User: The target is an HPt domain-containing protein from Bdellovibrionota.

Target sequence: MLILIFTRSTPISSLKNIPEELLPLIPGYLENRSKELLELRSLVSSNDLEGIKKIGHKLAGNAGSYGLPELGAIGAKLEESVIMDNINSLLNEYESLLKNYQEDISKL

Starting nanobody, numbered sequentially along the chain: QVQLQESGGGLVQAGGSLRLSCAASGSVSSRAIWTWYRQAPGKQREWVATMYSGGNIRYASSVEGRFTLSRDNAKNTVYLQMNSLKPEDTAVYYCNLFQRLTSYWGQGTQVTVSS

Predicted structure:
């Protein structure tokens, strides 16, 4: 009841900042982020903080232009992180965000 | 896994029509996103049309009004009806299925539009 009655035009909030012309590109972007997540997990297992920071920096820089600022925030946090347990938590959040974005874009 | 098979391409005169099909075998999610792309020789792959599972369909401006994307869920198949074809539509057309953060691609079907 509560989530859908008050406003019939409420957008899917996770997608509201995506420029319309970029919607067809989002599936490929998410797929590439999924591959990048696997790379990040490998970098964690090899204790490669510099590799993690580089990917974090790139993610922080590009996610906003696709209208996915929450992924950008993950990138910024990865860029600052030095403790592997904190990084692993961020990667779990990253995975959840990717799955949620895929769910939401699929429903359009 | 999923395999895609495109069909329906061929040679057609300008102003003519073709209907492309993309049939999926394997497990297709109710959340799948279907996309057609095309690629002419020596050019970058170009987005043509996308069908989302919620019912929205988007078209590239170069084909809007001429191409229609539809689906038959019972057959796990999408169709691209291409009307008023122009020589500029000449390309290999590729079907893409996106589900579970993964893309699946068909082999492509050639469309050639002669003047």
């Amino acid at each position: 009841m509560l989530i859908l009655i008050f406003t019939r035009s409420t957008p899917i909030s996770s997608l509201k900042n995506i420029p319309e012309e970029l919607l067809p590109l989002i599936p490929g972007y998410l797929e590439n982020r999924s591959k990048e997540l696997l790379e990040l997990r490998s970098l964690v297992s090899s204790n490669d903080l510099e590799g993690i920071k580089k990917i974090g920096h790139k993610l922080a820089g590009n996610a906003g232009s696709y209208g996915l600022p929450e992924l950008g925030a993950i990138g910024a946090k990865l860029e600052e992180s030095v403790i592997m347990d904190n990084i692993n938590s961020l990667l779990n959040e990253y995975e959840s965000l990717l799955k949620n974005y895929q769910e939401d874009i699929s429903k359009l | 896994q999923v395999q895609l098979q495109e069909s329906g391409g061929g040679l057609v005169q300008a102003g003519g029509s073709l209907r492309l099909s993309c049939a999926a075998s394997g497990s297709v999610s109710s959340r799948a996103i279907w996309t057609w792309y095309r690629q002419a020789p020596g050019k970058q792959r170009e987005w043509v049309a996308t069908m989302y599972s919620g019912g929205n369909i988007r078209y590239a401006s170069s084909v809007e009004g001429r191409f229609t994307l539809s689906r038959d869920n019972a057959k796990n198949t999408v169709y691209l009806q291409m009307n008023s074809l122009k020589p500029e539509d000449t390309a290999v057309y590729y079907c893409n299925l996106f589900q579970r953060l993964t893309s699946y691609w068909g082999q492509g079907t050639q469309v050639t539009v002669s003047s």

All structures and binding effects here are model predictions, not experimental findings.

The first candidate is G54D/S103V. The binder's G54 makes backbone hydrogen bonds with target S106 and L108, and its S103 hydrogen-bonds to target E31. Is this bad news for binding?

Model: Yes, predicted binding is worse. D54 trades those bonds for contact with target K107. V103 rests against target P27 and E31, keeping only its backbone hydrogen bond. Either replacement could be responsible.

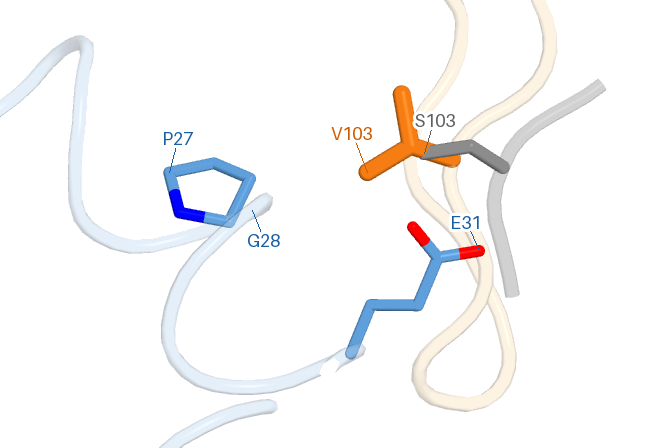
S103V beside target P27, G28 and E31, with the old side chain gray, the new one orange and target residues blue. In every panel, a dashed line is a polar contact in that particular model; the text goes by what most predictions agree on, which may be fewer bonds.

User: Binder R58 forms a salt bridge with target E20, and F98 lies against target P27, E31 and Q102. Does R58K/F98W give better affinity than the parent, the best design so far?

Model: No, far poorer predicted affinity, with no reliable pose. Tryptophan may be too bulky here, but the pair cannot establish that.

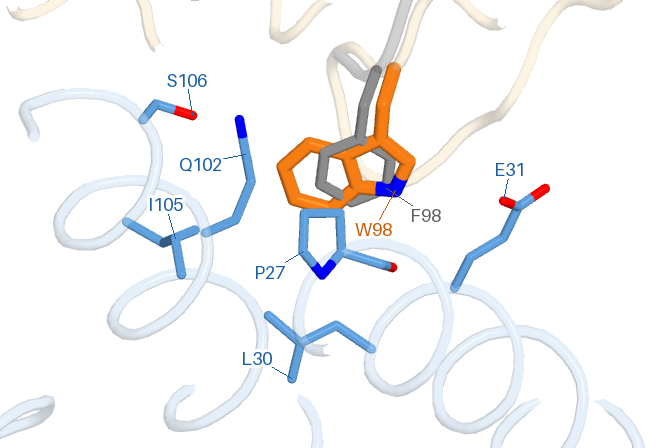
F98W near target P27, E31 and Q102.

User: In CDR2, N56 touches target L108 and hydrogen-bonds to it through both backbone and side chain. Is binding impaired by N56V?

Model: Yes, modelled binding is impaired. Valine keeps the packing and backbone bond, but probably offers too little to compensate for the lost side-chain bond.

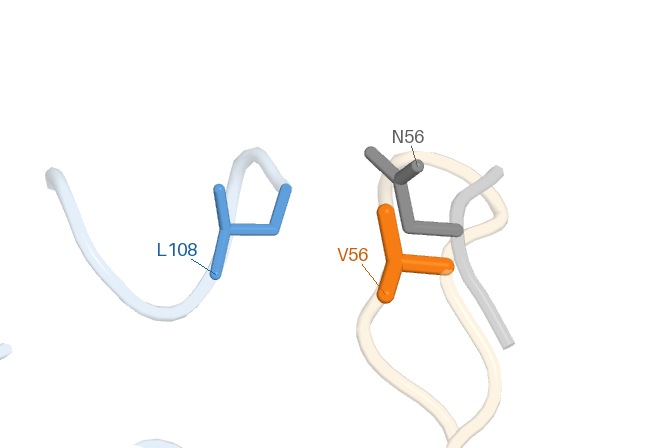
N56V beside target L108.

User: Binder Y52 touches target I105 and L108, while L101 contacts target L30, S34, L98 and Q102. Keep Y52F/L101I, cut it, or indifferent?

Model: Cut; predicted binding worsens sharply. F52 adds target L23, but I101 loses target L30, L98 and a backbone bond to Q102. Isoleucine branches closer to the backbone, which may fit these helices poorly.

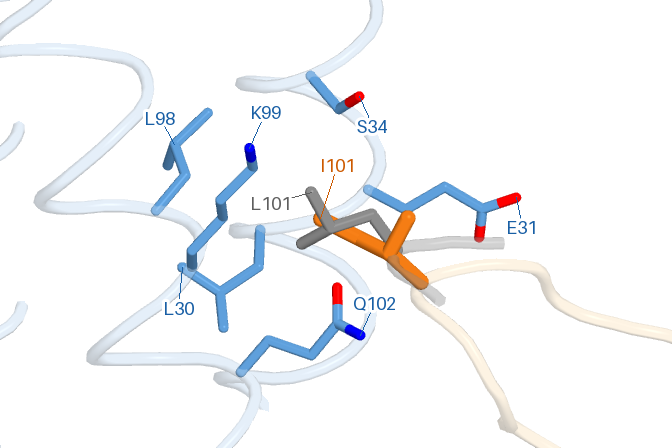
L101I among target L30, S34, L98 and Q102.

User: Y52D replaces the ring lying against target I105 and L108. Is that bad news?

Model: Yes, computed binding is far worse, and no dependable pose emerges. A short, charged side chain probably cannot cover this hydrophobic patch.

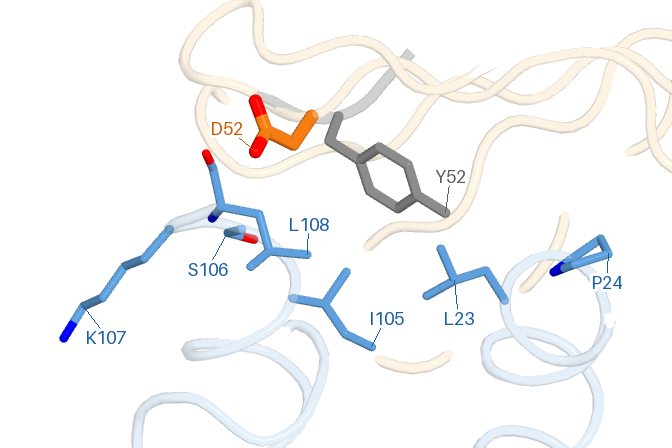
Y52D near target L23, I105 and L108.

User: Does Y52F alone, at that same patch, give better affinity?

Model: Yes, better predicted affinity, and it becomes the parent. F52 keeps both contacts and adds target L23, while binder I33 and R58 reach target P27 and P24, respectively. Dropping the hydroxyl may let the ring settle better in this context. This also points to L101I as the earlier pair's problem.

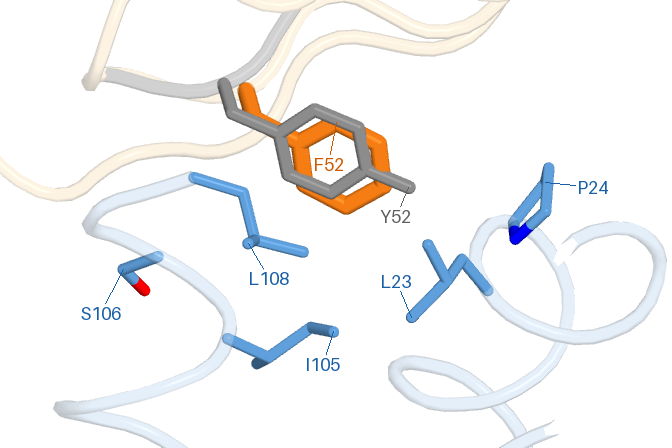
Y52F near target L23, I105 and L108.

User: In CDR3, R100 only grazes target Q102. Is binding impaired by R100D?

Model: Not at all; predicted binding is enhanced, and D100 carries forward. It too just brushes target Q102, so the contacts do not explain the gain.

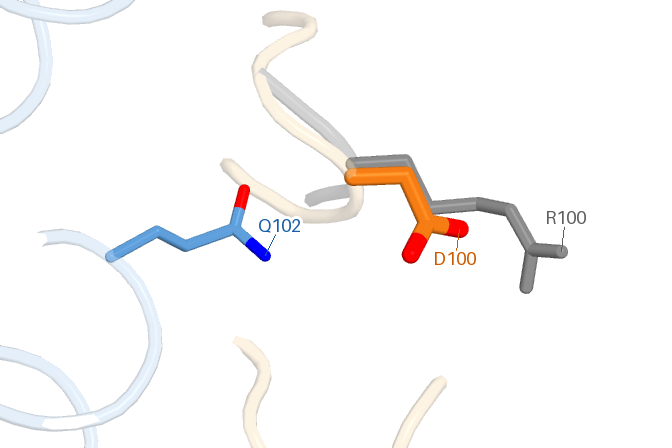
R100D beside target Q102.

User: Binder F52 covers target L23, I105 and L108, and S103 hydrogen-bonds to target E31. What is the call on F52K/S103H?

Model: Cut; expected binding falls steeply, with no trustworthy pose. Charge on the hydrophobic patch is a plausible cause, as with Y52D, though histidine may contribute.

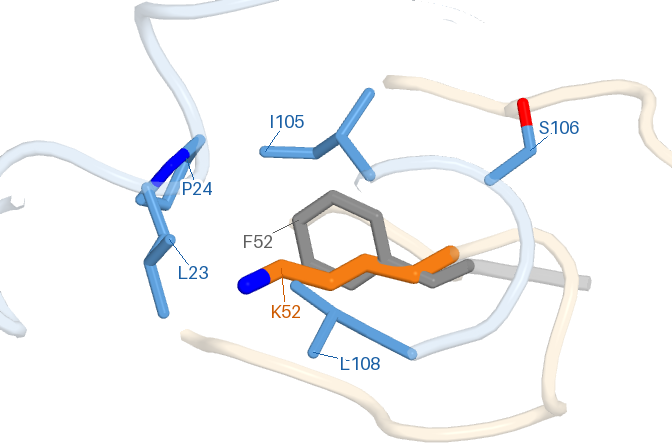
F52K laid onto the parent's pose, near target L23, I105 and L108.

User: Binder N56 sits against target L108, and S103 still bonds to target E31. Is N56K/S103R bad news?

Model: No, it is good news for predicted binding, and both replacements join the parent. K56 retains target L108, reaches L23 and forms a salt bridge with E20. R103 touches target G28 and forms a salt bridge with E31. Pairing long, positive side chains with these glutamates probably helps, though neither replacement is isolated here.

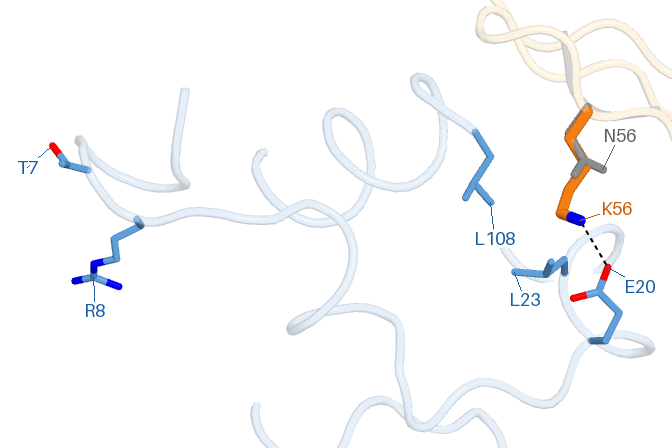
N56K near target E20, L23 and L108.

User: Binder G54 has a backbone bond with target S106. Does G54R improve affinity?

Model: No, predicted affinity is about equal, so glycine stays. R54 loses that bond but touches target K107 and L108, while binder R31 loses its bond to target S106 and its contact with K107. Gains and losses may cancel.

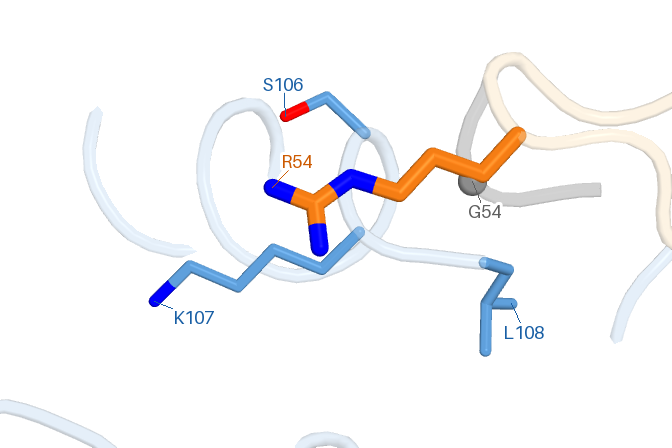
G54R beside target S106, K107 and L108.

User: In CDR1, R31 forms a salt bridge with target E103 and touches S106 and K107. Binder G54 bonds to target S106. Is binding impaired by R31E/G54E?

Model: Yes, severely in the prediction, which leaves the pose uncertain. Reversing the charge at binder position 31 could repel target E103, but G54E may also matter.

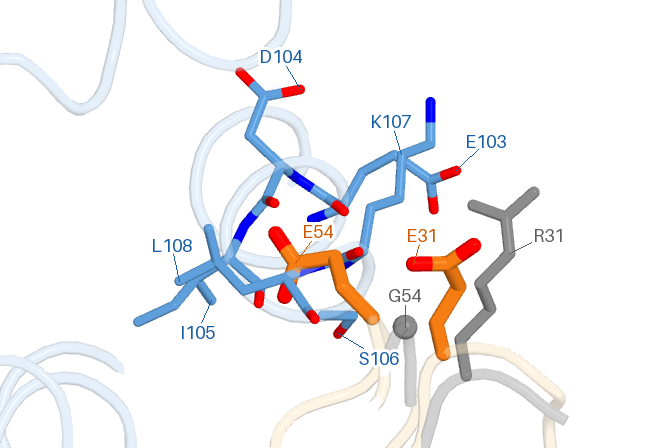
R31E/G54E laid onto the parent's pose, near target E103, D104, S106 and K107.

User: G54E/K56N changes that same glycine and the lysine contacting target E20, L23 and L108. Keep or cut?

Model: Cut; modelled binding is much worse. E54 trades its bond with target S106 for contact with K107, and N56 holds target L108 but loses E20 and L23. The missing salt bridge is a likely cost, and an acidic residue at position 54 may be another.

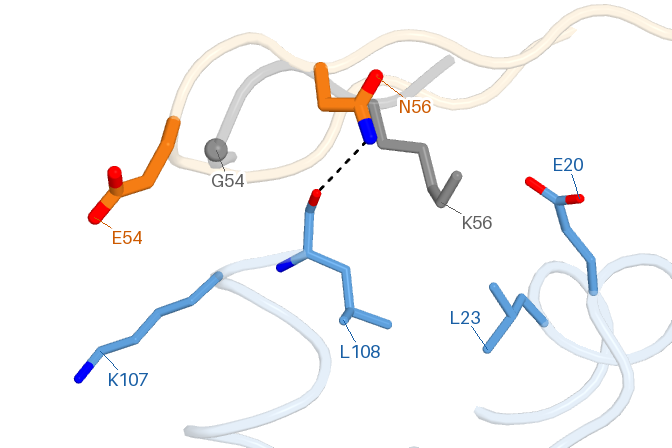
G54E/K56N near target E20, L23, K107 and L108.

User: Binder R58 touches target P24 and pairs with E20. Is R58K alone bad news?

Model: No, neither good nor bad for predicted binding, and the parent keeps arginine. Lysine makes the same contacts, so either positive residue seems sufficient. That suggests F98W caused the earlier drop, although the parent differs.

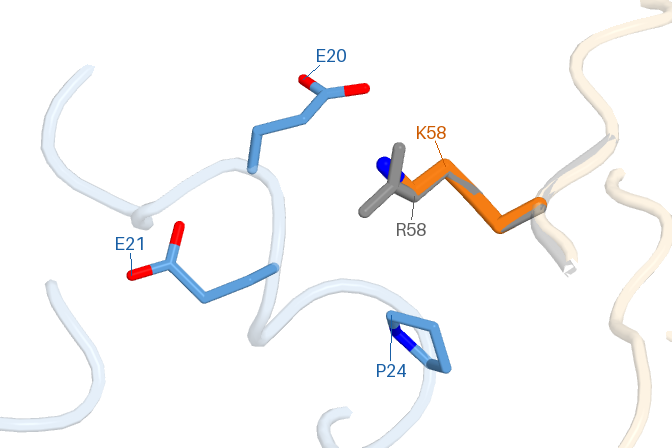
R58K near target E20, E21 and P24.

User: Binder R31 and K56 form salt bridges with target E103 and E20, respectively. Does R31Y/K56I give better affinity?

Model: No, far poorer computed affinity. Y31 touches target K107 and I56 touches target L108, and both keep their backbone bonds. Both salt bridges disappear, however, and neutral packing apparently cannot make up for them.

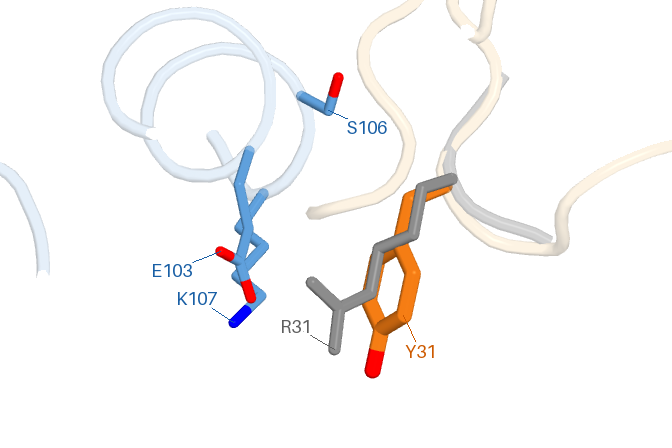
R31Y near target E103, S106 and K107.

User: Binder R103 lies against target G28 and pairs with E31. Is binding impaired by R103Y?

Model: Yes, predicted binding is impaired. Tyrosine adds contact with target P27 and a hydrogen bond to the G28 backbone, but gives up the salt bridge. Charge seems to matter more here than extra packing.

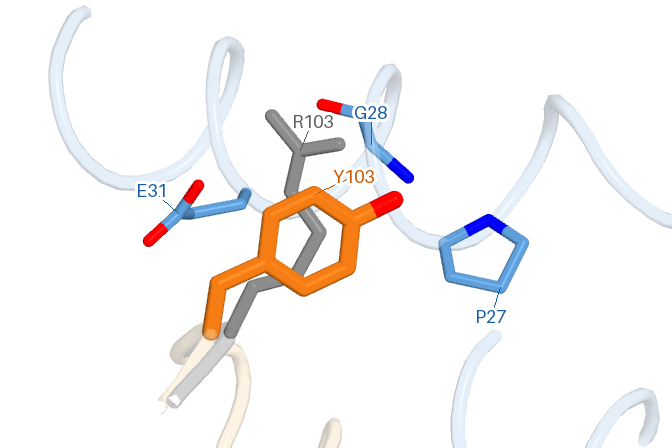
R103Y beside target P27, G28 and E31.

User: Binder F52 covers target L23, I105 and L108, and R58 contacts target E20 and P24. What is the call on F52Y/R58K?

Model: Indifferent; predicted binding is flat, and the parent stays. Y52 keeps the packing and hydrogen-bonds to the backbone of target L23, while K58 keeps the salt bridge and also touches L23. The hydroxyl now has a partner, so phenylalanine's earlier advantage may depend on its neighbours.

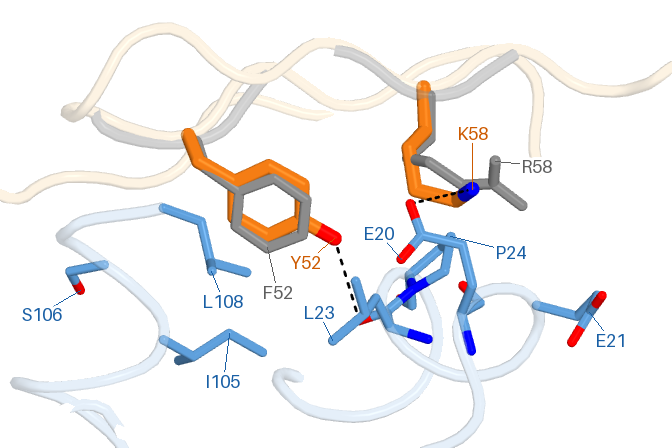
F52Y/R58K near target E20, L23, P24, I105 and L108.

User: Which design is best overall?

Model: The one carrying Y52F/N56K/R100D/S103R. It is predicted to bind far better than the starting nanobody, with a confidently modelled interface.

Final sequence: QVQLQESGGGLVQAGGSLRLSCAASGSVSSRAIWTWYRQAPGKQREWVATMFSGGKIRYASSVEGRFTLSRDNAKNTVYLQMNSLKPEDTAVYYCNLFQDLTRYWGQGTQVTVSS

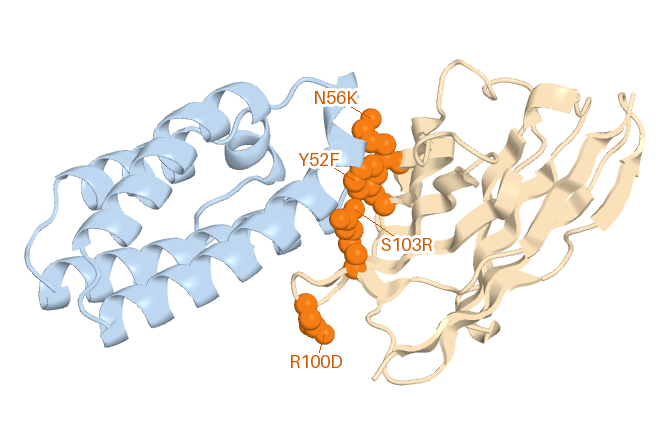
The final complex, with the target pale blue, the binder pale orange and side chains that differ from the start as orange spheres.

User: What does this target want from a binder?

Model: The predictions favor an aromatic ring at binder position 52, against target L23, I105 and L108. They also favor positive side chains facing the target's glutamates: binder R31 for E103, K56 and either arginine or lysine at 58 for E20, and R103 for E31.

In CDR3, they support keeping F98 and L101 against the target's helices, and they prefer D100 for reasons the contacts leave open. The binder's backbone at positions 53 to 56 holds target S106 and L108, with arginine tolerated in place of G54.

They disfavor aspartate at binder position 52, valine at 56, isoleucine at 101 and trading salt bridges for neutral packing. Lysine at 52, tryptophan at 98 and acidic residues at 31 or 54 also look risky, though that evidence comes only from paired replacements.